Side-chain swaps in a nanobody against an Actinoplanes ester cyclase

The nanobody covered a surface of the Actinoplanes ester cyclase made of helices, loops and short stretches of strand, where aromatic and aliphatic side chains lay among glutamines and arginines. All structures and outcomes here were computed, and none came from an assay.

Target sequence: MSIEAFTQLFDEVFTKGDLDAADRLVAAEIVDHQFAPDGSPGRVLTREQFKQFVRMLRAGLPDLRYSVEDATQDGDKVWIRVRARGTDTGTGQFGHPPTGRPVSIDVIDVARFVDGRMVEHWGVPDRFSVLQQVGHHA

Starting nanobody: QVQLVESGGGLVQAEGSLRLSCLVSGDFFFMASAGWYRQAPGKQREFVARIGMFDDIYYADSVRGRFTISKDNSKKTLYLQMGSLQPEDTAVYYCRLDLEETYWGQGTQVTVSS

Co-folded model of the target and the binder:
């Protein structure tokens, strides 16, 4: 049940850009630990802020797509490994100008679900590989 | 609607210092890639410094070691600390924010006299 919901989030919202699907799959507010890199408690995001993050990613990689590689559920948490793919042809979010180079990385995500909606999220994208693949790192 | 307001520009003597600020409206600053660009009269706008979405920091070679970019997510403010200023640093400095599209501020003038 929750594995399917998390898979739909990657397929419908991130890959297909159907942001209205987040109304079904994401709670009105979530706690997102991916946006608290200074060791503070996870950041509270509204559903609209979550949608804006998806818009930002897709603006940087207009052909952004995910494939689910592995998933497991333990209680109310789903642990998923996805492969994120795209081409650096958008806004140049990894360095300006955009390089036109392909990106392919593993992302480990954990989400807690209540009544089929995500309420809490942890994410660990392979940031070093993205920067290496696009070639803008100093 | 995202708006960027730069401040902190002015006239300064060579070898002096200035601190620029860019106040960002809206609730998305913490996830944005943000940076500074500058434009001297008759020249193209050029890159100065940037904090990327992974908090990675980049500088143009001409300012490396003299300028420091930073941000404060709680104040929704991007900063540029400029030291060892030279006349060739004279320009309008623009704040840039990258979200679903690129947003620019209106700019703040920095004039470095000899």
């Amino acid at each position: 049940m929750s594995i399917e919901a998390f898979t739909q989030l990657f397929d419908e919202v991130f890959t297909k850009g159907d942001l209205d699907a987040a109304d079904r799959l994401v709670a009105a507010e979530i706690v997102d630990h991916q946006f608290a890199p200074d060791g503070s408690p996870g950041r509270v995001l509204t559903r609209e802020q979550f949608k804006q993050f998806v818009r930002m990613l897709r603006a940087g990689l207009p052909d952004l797509r995910y494939s689910v590689e592995d998933a497991t559920q333990d209680g109310d948490k789903v642990w998923i490994r996805v492969r994120a793919r795209g081409t650096d042809t958008g806004t140049g979010q990894f360095g300006h100008p955009p390089t036109g180079r392909p990106v392919s990385i593993d992302v480990i995500d954990v989400a807690r679900f209540v009544d089929g909606r995500m309420v809490e999220h942890w994410g660990v994208p392979d940031r070093f590989s993205v920067l290496q693949q696009v070639g803008h790192h100093a | 609607q995202v708006q960027l307001v730069e401040s902190g520009g002015g006239l300064v003597q060579a070898e002096g210092s200035l601190r620029l600020s860019c106040l960002v409206s809206g609730d998305f600053f913490f996830m944005a890639s943000a940076g500074w660009y500058r434009q001297a009269p008759g020249k193209q706008r050029e890159f100065v410094a940037r904090i990327g979405m992974f908090d990675d920091i980049y500088y143009a070679d001409s300012v490396r070691g003299r300028f420091t970019i930073s941000k404060d997510n709680s104040k929704k403010t991007l900063y540029l600390q400029m030291g060892s200023l030279q006349p060739e640093d004279t320009a309008v400095y623009y704040c840039r924010l990258d979200l679903e599209e690129t947003y620019w501020g209106q700019g703040t003038q920095v004039t470095v006299s000899s």

Residues were numbered sequentially along each chain, not by an antibody scheme. At the start, the binder's CDR1 lay against target Phe35, Leu45, Gln52 and Phe53, CDR2 reached target Gln93 and Arg127, and CDR3 met target Gln52 and Arg55. Each trial was built on the best design so far, and only swaps predicted to improve it were carried forward.

In trial 1, Y58F in CDR2 likely left binding unchanged. Binder Tyr58 had grazed target Phe94, Leu131 and Ala138, whereas the phenylalanine rested against target His136. The hydroxyl appeared dispensable.

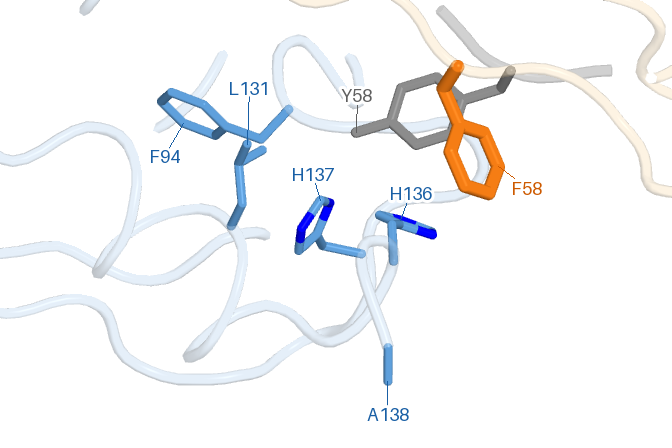
Y58F, with the old side chain in gray, the new one in orange, and target Phe94, Leu131, His136, His137 and Ala138 in blue. Dashes in these pictures mark polar contacts in a single prediction; the text counts only contacts that most of the models share.

In trial 2, R96T in CDR3 was likely an improvement, and it was kept. Binder Arg96 had only brushed target Thr91 and His96, and threonine made no lasting contact. The gains came elsewhere, as binder Arg50 added a hydrogen bond to the target's Gln93 backbone and contact with its Gly95. Removing a long, positive side chain may have let this target loop settle closer.

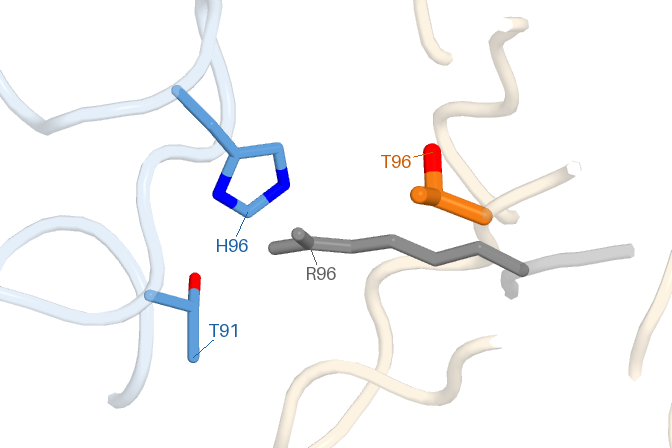
R96T beside target Thr91 and His96.

In trial 3, the predicted affinity of the I57L variant came out behind the best design so far. Neither CDR2 side chain engaged the target much, although leucine skimmed its His136. Binder Arg50 lost its hydrogen bonds to the backbone of target Gly92 and Gln93, suggesting an indirect cost.

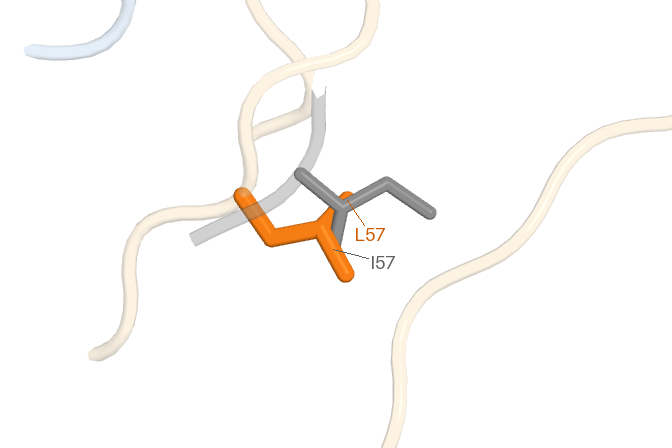
I57L, with no target residue near enough to draw.

Trial 4 combined F30R, M53G and Y59R, which were predicted to destabilize the complex. Binder Phe30 had covered target Phe35, Arg43 and Leu45; arginine instead bonded to the target's Phe35 backbone and leaned on its Pro37. Glycine gave up binder Met53's contacts with target Met56 and Leu57, while binder position 59 stayed out of contact. Lost nonpolar packing was a plausible cause, though no swap was isolated.

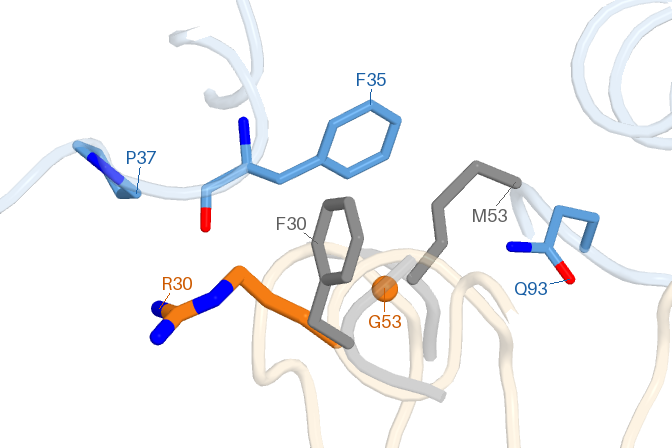
F30R and M53G, with the old binder laid onto the new pose, near target Phe35, Pro37 and Gln93.

With T102H in trial 5, modelled binding persisted unchanged. Both threonine and histidine at this CDR3 site hydrogen-bonded to the backbone of target Thr91 and lay against target His96, so either polar side chain seemed adequate.

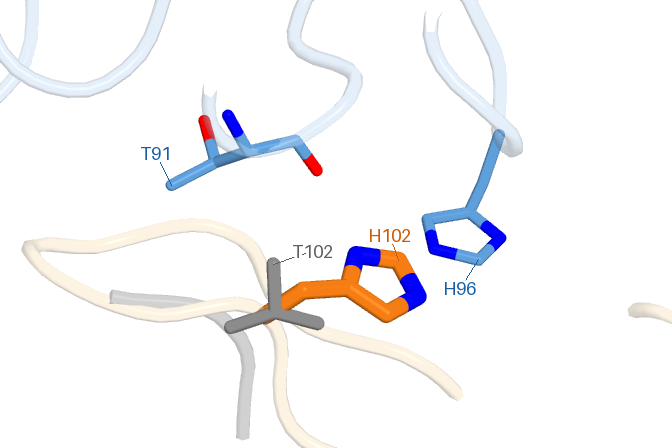
T102H next to target Thr91 and His96.

The trial 6 variant carried M31L, E100D and T102L, and its predicted affinity decreased sharply. Binder Leu31 retained methionine's contacts and added target Met56. However, the shorter binder Asp100 lost the hydrogen bond to target Gln52, and binder Leu102 lost the one to target Thr91. These polar losses may have added up, but the drop could not be assigned to one swap.

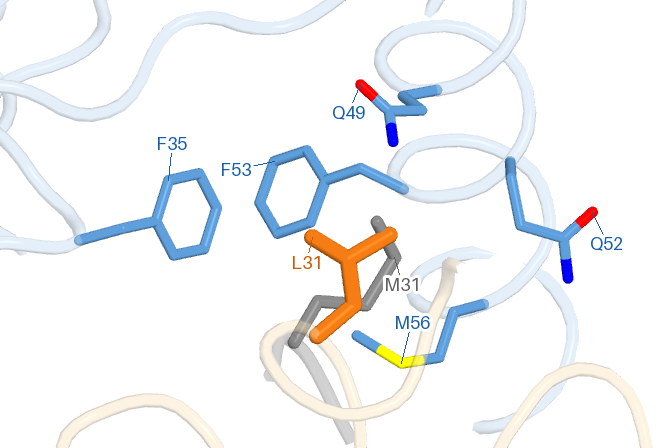
M31L among target Phe35, Gln49, Gln52, Phe53 and Met56.

In trial 7, F28S, F54Y and L99V together likely worsened binding. Serine only grazed target Gln49 and Gln52, where binder Phe28 had rested. Binder Tyr54 remained on target Pro125 and Arg127, and binder Val99 met target Gln52 and Met56. CDR1 appeared to rearrange, perhaps unfavorably, as its Phe29 moved onto the target and its Phe30 lost its contacts.

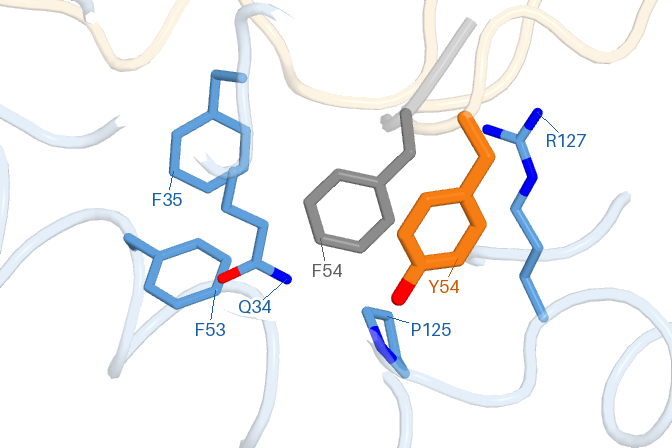
F54Y with target Gln34, Phe35, Phe53, Pro125 and Arg127.

E100D alone, in trial 8, was likely a wash. Aspartate again lost the hydrogen bond to target Gln52 and made only glancing contacts. That bond therefore seemed expendable, and this swap by itself did not explain trial 6.

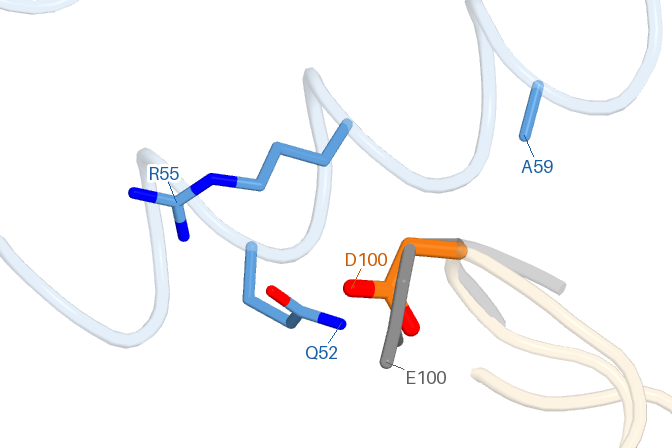
E100D near target Gln52, Arg55 and Ala59.

In trial 9, the computed affinity of the L99Y variant came out even with the best design so far. Binder Leu99 had sat loosely near target Gln52, Met56, Ala59 and Thr91. Tyrosine pressed against target Met56, but binder Arg50 let go of target Gly92 and Gly95, possibly cancelling any benefit.

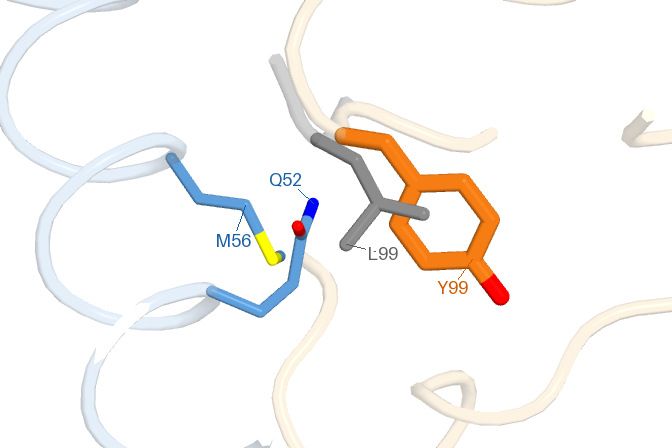
L99Y beside target Gln52 and Met56.

In trial 10, L99R was predicted to destabilize the complex. Arginine lay along target Gln52, and binder Met53 lost contact with target Met56. A positive charge may have been unwelcome beside the helix carrying target Arg55.

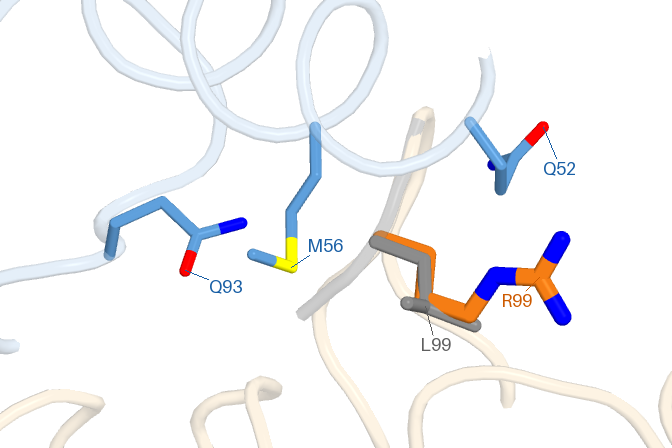
L99R with target Gln52, Met56 and Gln93.

With F30L, F54I and E101I in trial 11, predicted binding deteriorated greatly. The swaps removed the binder's rings from target Phe35, Arg43 and Leu45 and from target Pro125 and Arg127, along with an acid near target Thr91. The variant could not be placed reliably on the target, so no new contacts were available to explain the result.

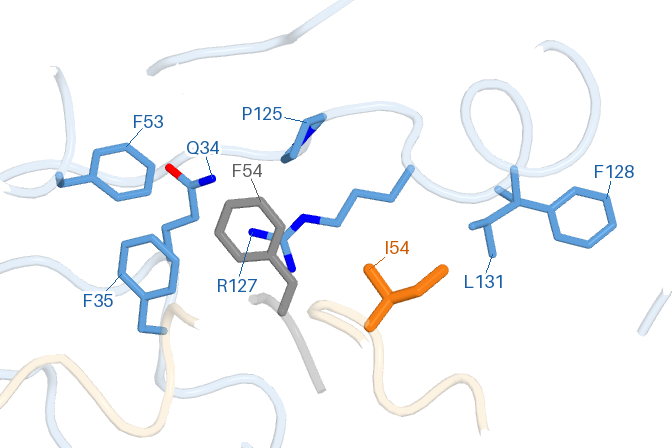
F54I with target residues including Phe35, Phe53, Pro125 and Arg127.

For the M31I variant in trial 12, expected affinity decreased. Isoleucine held target Phe35 and Phe53 but lost methionine's contact with target Gln52, and binder Arg50 lost its bond to target Gln93. Branching close to the backbone may have fitted poorly, since leucine had preserved methionine's contacts in trial 6.

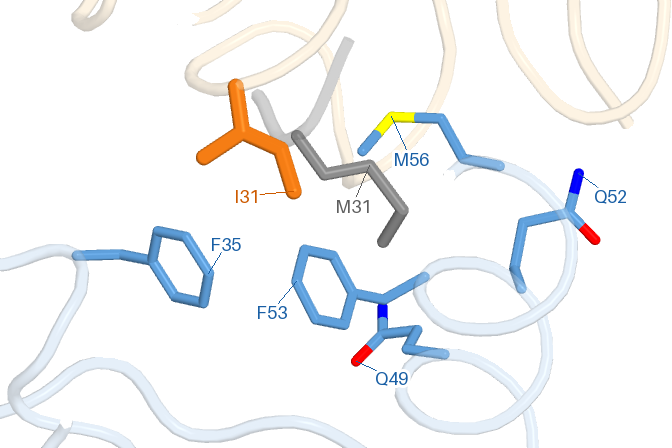
M31I amid target Phe35, Gln49, Gln52, Phe53 and Met56.

In trial 13, S33G in CDR1 likely made no difference to binding. Serine and glycine both only skimmed target Gln93, suggesting that the hydroxyl contributed little in this design.

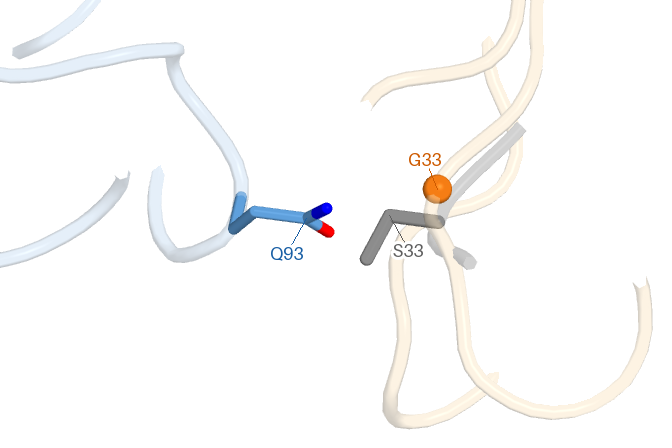
S33G next to target Gln93.

In trial 14, L99D was likely an improvement, and it joined R96T in the best design so far. In place of leucine's loose contacts, aspartate settled against target Met56 and hydrogen-bonded through its own backbone to target Gln93. With tyrosine neutral and arginine unfavorable, the series suggested a preference for negative charge, although the aspartate formed no salt bridge.

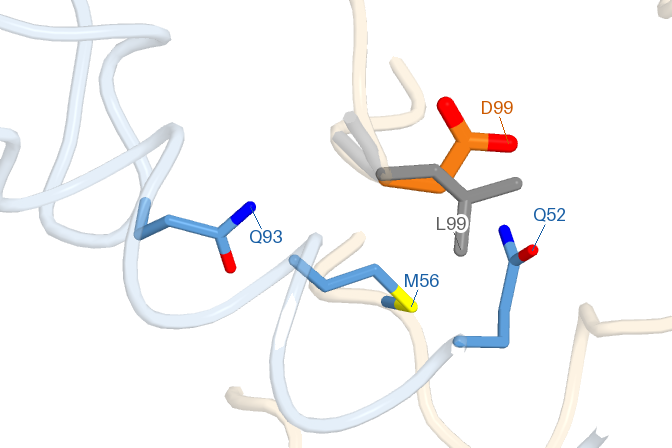
L99D near target Gln52, Met56 and Gln93.

In trial 15, the predicted affinity of the F30Y variant fell behind the best design so far. Tyrosine stayed on target Phe35 and Arg43 but lost target Leu45, and binder Met31 parted from target Gln52. The added hydroxyl probably suited this largely nonpolar patch poorly.

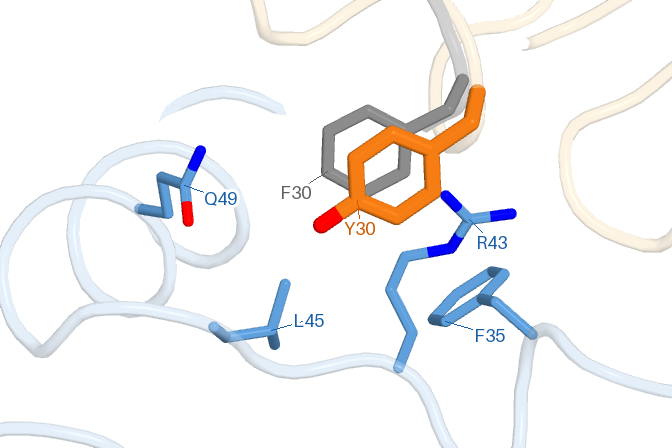
F30Y with target Phe35, Arg43, Leu45 and Gln49.

Trial 16 combined S33E, I57L and Y58F, which were predicted to stabilize the complex and were all kept. Binder Ser33 had by then formed hydrogen bonds to target Gln93; glutamate lay against that residue instead and made a salt bridge with target Arg127. Binder Leu57 had no persistent contact, and binder Phe58 kept target Leu131 but lost target His136 and the bond to the target's Phe94 backbone. The salt bridge offered a plausible explanation, as I57L had been unfavorable and Y58F neutral in earlier designs, but S33E was never tested alone.

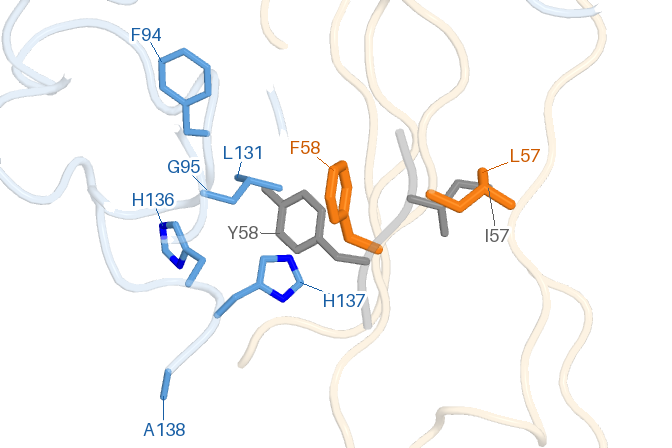
Y58F and I57L with target residues including Phe94, Gly95, Leu131 and His136.

With F30Y applied to this design in trial 17, modelled binding deteriorated greatly. Tyrosine retained target Arg43 and Leu45 but lost target Phe35 and Gln49. The binder shifted, its Phe28 leaving the target as its Phe29 moved onto target Gln52, Phe53 and Met56. The hydroxyl again appeared hard to accommodate.

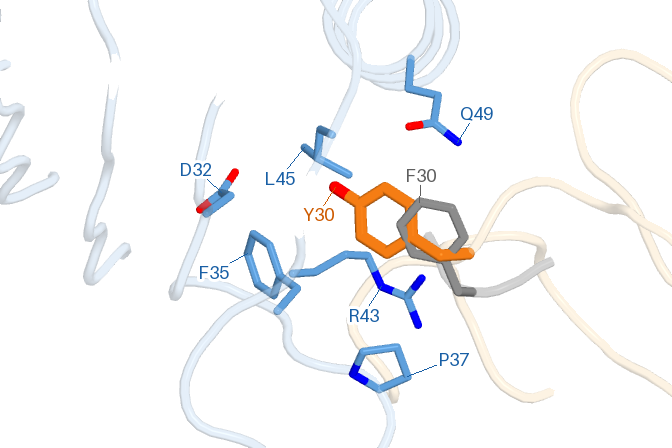
F30Y among target Asp32, Phe35, Pro37, Arg43, Leu45 and Gln49.

The best design overall came from trial 16 and carried S33E, I57L, Y58F, R96T and L99D. It was predicted to bind far better than the starting nanobody, and its interface was modelled with confidence.

Final nanobody: QVQLVESGGGLVQAEGSLRLSCLVSGDFFFMAEAGWYRQAPGKQREFVARIGMFDDLFYADSVRGRFTISKDNSKKTLYLQMGSLQPEDTAVYYCTLDDEETYWGQGTQVTVSS

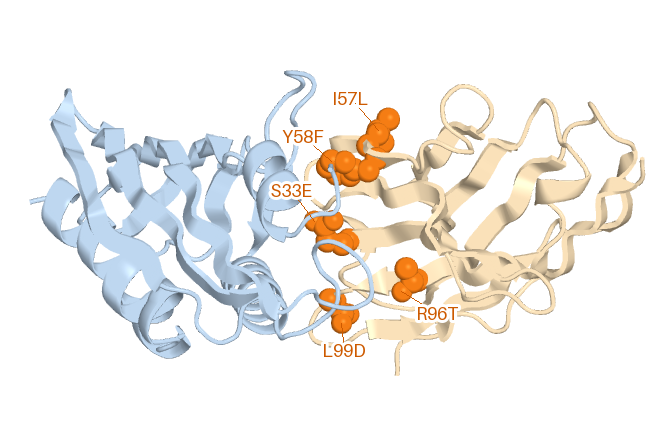
The whole final complex, with the target in pale blue, the binder in pale orange and the side chains that differ from the start as orange spheres.

Overall, the predictions favored a binder with a nonpolar core of contacts: Phe28 on target Gln49 and Gln52, Phe30 on target Phe35, Arg43 and Leu45, and Met31, Met53 and Phe54 around target Phe53. Of these, only positions 30 and 31 were probed singly. Around that core they favored the small Thr96 over arginine and an acid at binder position 99, with Glu33, as part of a combined swap, facing target Arg127 alongside binder Asp56. Binder Arg50 held the backbone of target Gln93, a bond lost in several weaker variants, while binder positions 58, 100 and 102 tolerated the single swaps tried. The predictions argued against tyrosine at binder position 30, isoleucine at 31, arginine at 96 or 99, and combinations that stripped large nonpolar side chains from CDR1 and CDR2.